How can a small helical protein cover a surface where oily side chains lie among charges of both signs? This site on Cas2, a CRISPR-associated protein from Bacillus, offers leucines and tyrosines to pack against, but any partner must also accommodate the glutamates, lysines and arginine around them.

Target sequence: MEPNKIYLFTFHCSRKEKWTIDCINERMTKLYNIKKVHNHSFLIKTTEDINILEKYLMACFDRSDTYFLVDISDQKSKFQHIEDGNISGWIENI

Starting binder, 67 residues: SEEELVHRLNMRIQVLGDEGASLTKEEARREFRKIVRNVRSSRLLRRLEEAFEEIYAEVQRKYRARN

The binder's first helix lies along the site, with M11, Q14 and V15 all against target Y56, while its third helix reaches the edge. All structures and effects described here come from calculation, and none has been measured. Each mutant is built on and compared with the best design so far, called the template.

What happens when E3F, R8Y and E19D are combined? The mutant is predicted to bind far worse. In the template, E3 rests on target Y32, R8 pairs with target E2 and E48, and loop residue E19 pairs with target K55. The mutant cannot be placed reliably on the target, so its contacts are unknown and no single substitution can be blamed.

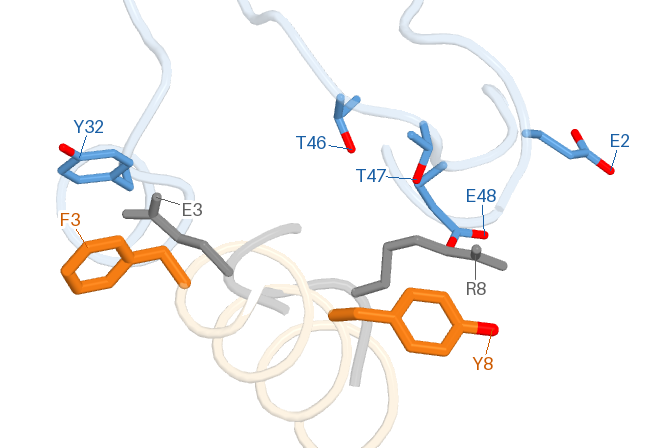
R8Y and E3F near target E2, Y32 and E48, with old side chains gray, new ones orange and target residues blue. These views use one predicted model apiece and draw its polar contacts as dashes; the text counts only contacts that most of the models share.

How do E4D, H7L and E19F fare together? Predicted affinity decreases. The shorter D4 still hydrogen-bonds to target T47 but no longer reaches T46, and L7 lies against target L31 and Y32 as the histidine does. F19 touches target K55 but cannot form a salt bridge. The lost polar contacts may be the cost, though their effects cannot be separated.

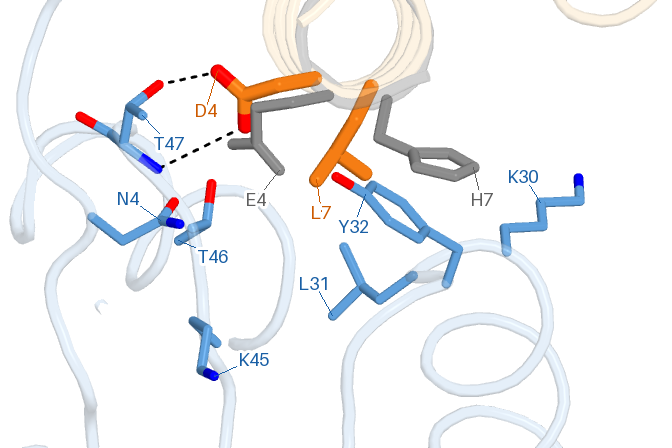
E4D and H7L beside target L31, Y32, T46 and T47.

What does R8A, in the first helix, do alone? It is computed to be strongly unfavorable. Arginine reaches target E2 and E48, whereas alanine makes no lasting contact, and binder E4 also loses its hydrogen bonds to target T46 and T47. A long side chain here may help to seat this end of the helix.

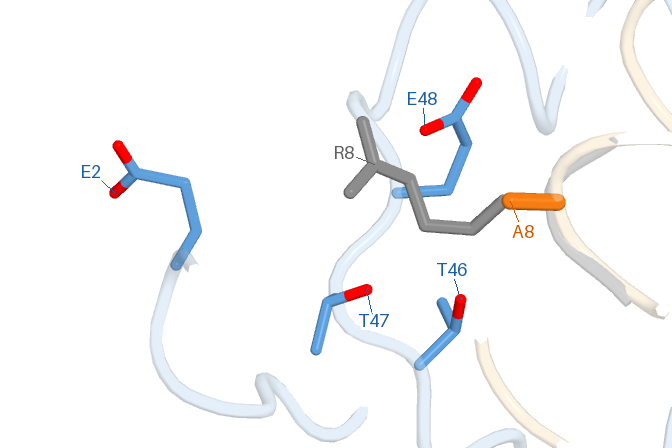
R8A with target E2, T47 and E48.

What is the effect of A65R, near the end of the third helix? This mutant is predicted to bind better and becomes the template. Neither residue touches the target consistently, and binder E4 actually gives up hydrogen bonds to target T46 and T47. The contacts do not explain the gain.

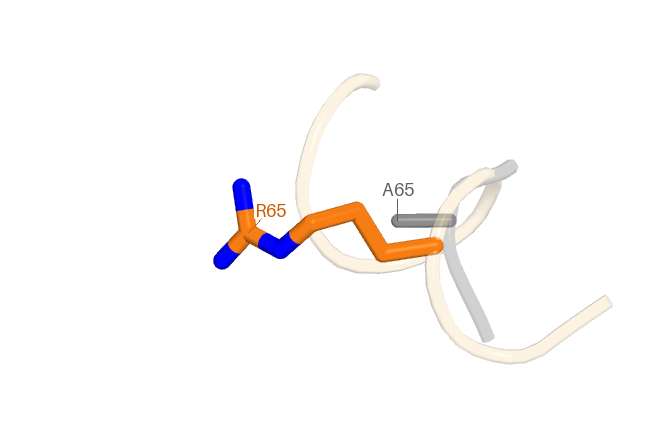
A65R, with no target residue close enough to be drawn.

How does the template respond to K62I, in the same helix? The calculation disfavors it. K62 forms a salt bridge with target E26, while isoleucine stays clear of the target, and binder D18 loses contact with target A59. Removing a lysine that has an acidic partner is the likely penalty.

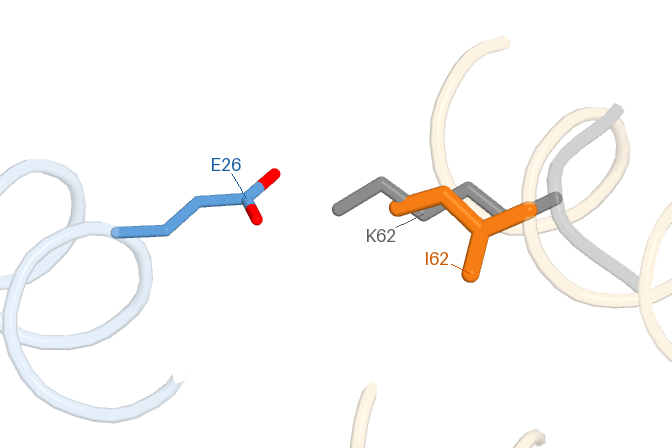
K62I beside target E26.

What comes of H7L, R8K and K62D together? The combination is predicted to be deleterious. L7 keeps the packing on target L31 and Y32 but cannot make the hydrogen bond that H7 now forms with the L31 backbone. K8 pairs with target E2 in place of E48, and D62 with target R27 in place of E26. Binder R65 takes over target E26, while E19 releases target K55. New salt bridges evidently do not guarantee a better prediction.

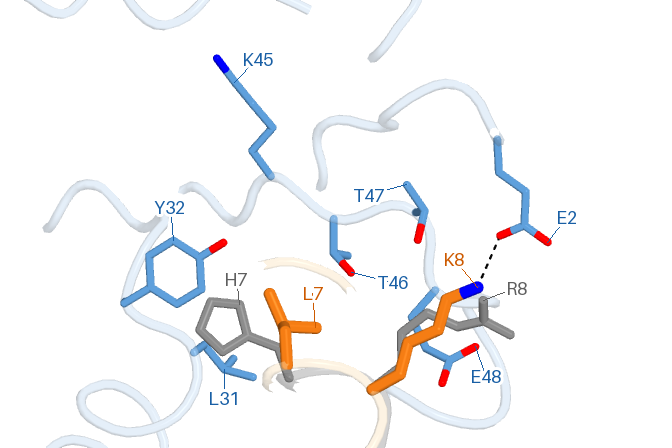
H7L and R8K among target E2, L31, Y32 and E48.

What does E4L do at the start of the first helix? It is predicted to bind worse. The glutamate hydrogen-bonds to target N4 in this template, and leucine trades that for packing on target Y32. With asparagine and threonines nearby, the position seems better suited to a polar side chain.

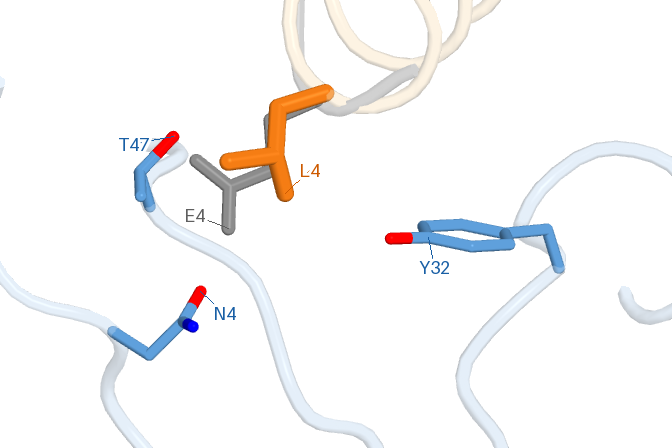
E4L with target N4, Y32 and T47.

How does D18Q, at the other end of that helix, compare? Predicted affinity falls. D18 forms a salt bridge with target R27 and fits against A59, whereas the longer, neutral glutamine hydrogen-bonds to R27 and the target's K55 backbone. Binder N10, Q14 and K62 lose contacts as well. Both the charge and the compactness of aspartate may matter.

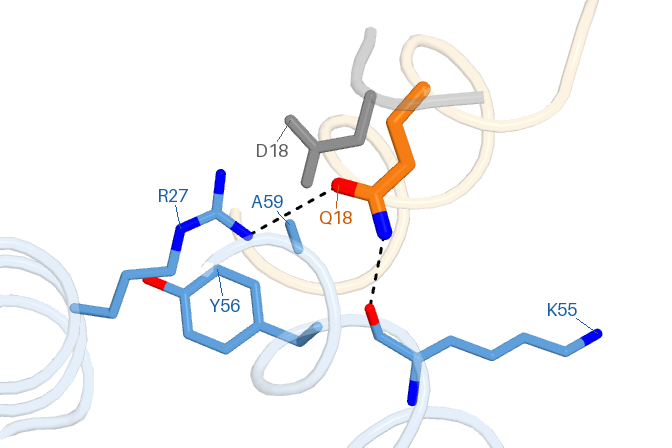
D18Q near target R27, K55 and A59.

What follows from H7E in the first helix? The substitution is predicted to be beneficial and is carried forward. Glutamate preserves the packing on target L31 and Y32, and replaces the hydrogen bond to the L31 backbone with bonds to the Y32 backbone and T46. Its methylene groups and polar tip plausibly suit both sides of this mixed patch. Meanwhile, binder K62 leaves target E26 and sits near the like-charged R27.

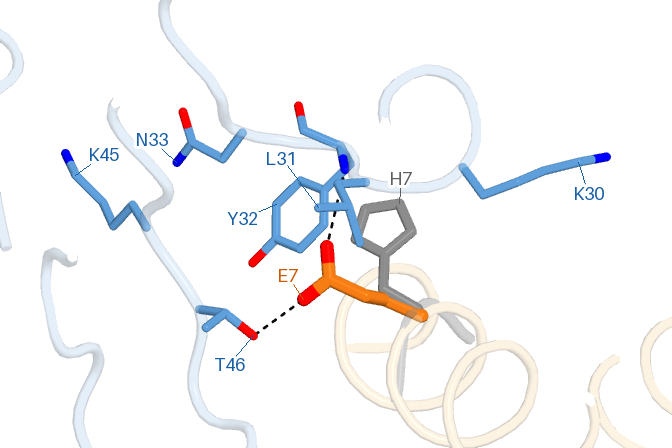
H7E beside target L31, Y32 and T46.

What does K62I do in this template? Here it is predicted to be neutral, and it is not adopted. Isoleucine again makes no stable contact, but the lysine it replaces now lies near target R27 without a salt bridge. There is presumably less to lose, which shows how a substitution's effect can depend on its background.

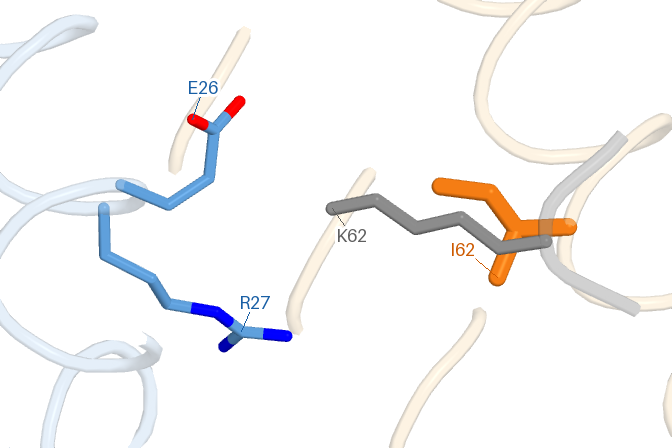
K62I with target E26 and R27.

How do E3K, E4D and M11Y act together? Predicted affinity drops sharply, and no dependable bound arrangement emerges. In the template, E3 and E4 lean on target Y32, and M11 nestles among target L31, E48, L53 and Y56. A rigid tyrosine might crowd the space that flexible methionine fills, but the other substitutions could also be responsible.

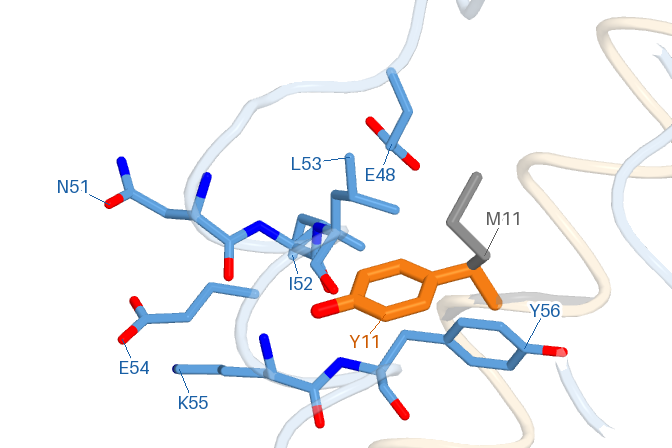
M11Y laid onto the template's pose, near target E48, L53 and Y56.

What about T24S in a loop, with A51V and K62I in the third helix? The calculation favors this mutant, which becomes the template. None of these positions contacts the target steadily afterward, and the positive charge at 62 near target R27 is gone. Binder R8 moves from target E48 to a hydrogen bond with T47, and E19 loses target K55. Since K62I alone is predicted to be neutral, the other substitutions probably contribute, but the contacts do not show how.

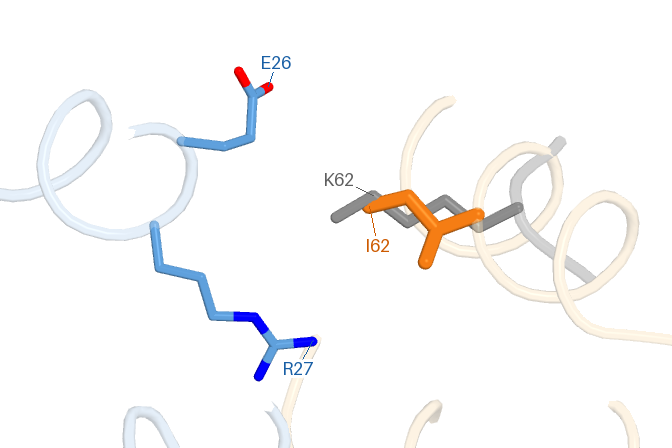
K62I near target E26 and R27.

What does the charge reversal R8E do? Predicted affinity is essentially unchanged, and the template stays. R8 now only hydrogen-bonds to target T47, and glutamate gives that up to sit near the like-charged target E48. Positive charge thus appears dispensable here. The contrast with alanine may reflect side-chain length, or simply the different template.

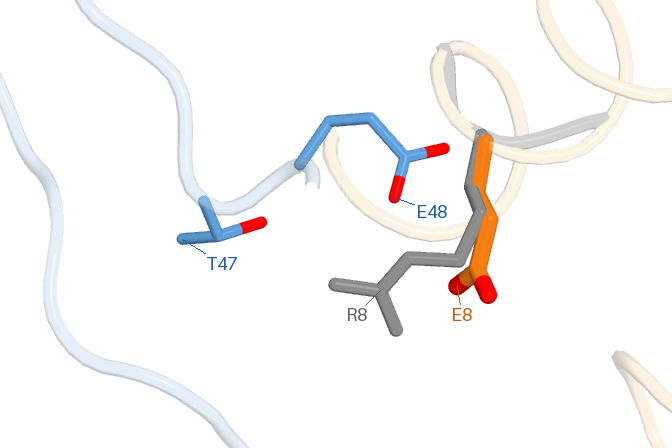
R8E beside target T47 and E48.

How does a mutant with R12L, E58Q and R66M behave? It is computed to be highly unfavorable. E58 and R66 lie near like charges, target E26 and R27 respectively, so neutralizing them might seem harmless. R12, however, pairs with target E48 and packs on I52, and leucine cannot supply that charge. This loss is a plausible cause, but it is not isolated, and the mutant has no trustworthy placement to inspect.

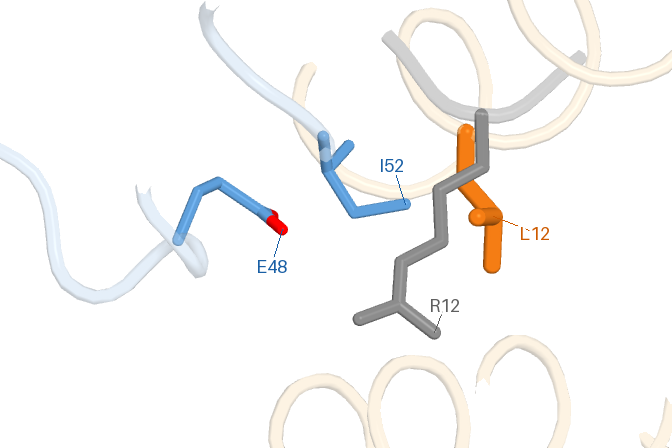
R12L with target E48 and I52.

What difference does the extra methylene of D18E make? The mutant is predicted to bind much worse. The salt bridge to target R27 survives, but contact with target A59 goes, as do those of binder Q14 with target R27 and binder R12 with target I52. Gains at target E48 and K55 do not compensate. As with glutamine, the longer side chain may disturb a close fit.

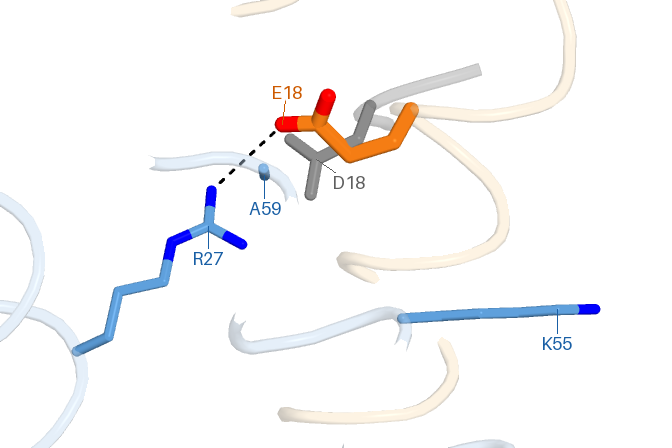
D18E near target R27, K55 and A59.

What results from E58K in the third helix? The calculation disfavors this reversal. Glutamate lies near target E26, but lysine ends up near target K30, exchanging one like-charge neighbor for another. Binder R8 also loses its hydrogen bond to target T47, while E19 regains target K55. With both charges nearby, reversing the sign may merely move the repulsion.

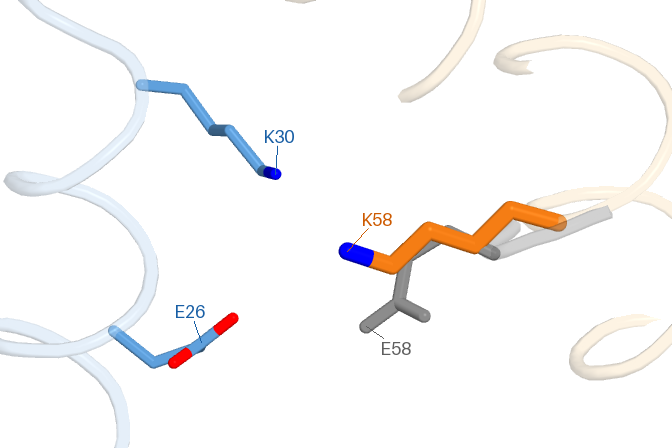
E58K with target E26 and K30.

The best design overall carries H7E, T24S, A51V, K62I and A65R. It has a confidently modelled interface and is predicted to bind far better than the starting binder.

Final sequence: SEEELVERLNMRIQVLGDEGASLSKEEARREFRKIVRNVRSSRLLRRLEEVFEEIYAEVQRIYRRRN

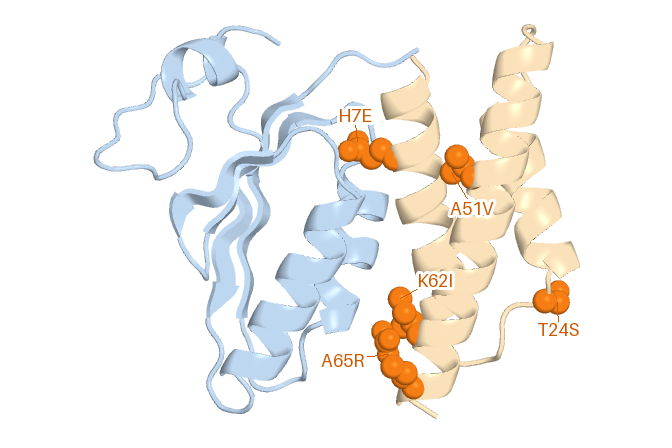
The whole final complex, with the target pale blue, the binder pale orange and side chains that differ from the start as orange spheres.

For this target, the predictions favor an interface carried by the binder's first helix. At its center, M11 and V15 provide nonpolar packing around target Y56, joined by Q14, although none of these is tested alone. Position 7 favors glutamate, which both packs on target L31 and Y32 and hydrogen-bonds beside them. Position 18 favors a short acid facing target R27 and A59. The models also support keeping a polar residue at 4 and, less directly, arginine at 12 opposite target E48. Position 8 tolerates a long side chain of either charge in the later template.

The calculations argue against alanine at 8, leucine at 4, longer side chains at 18 and lysine at 58, and lysine at 62 seems worth keeping only while it pairs with target E26. They also favor A65R and the group of T24S, A51V and K62I, none of which makes a steady target contact, so positions outside the contact surface deserve attention too.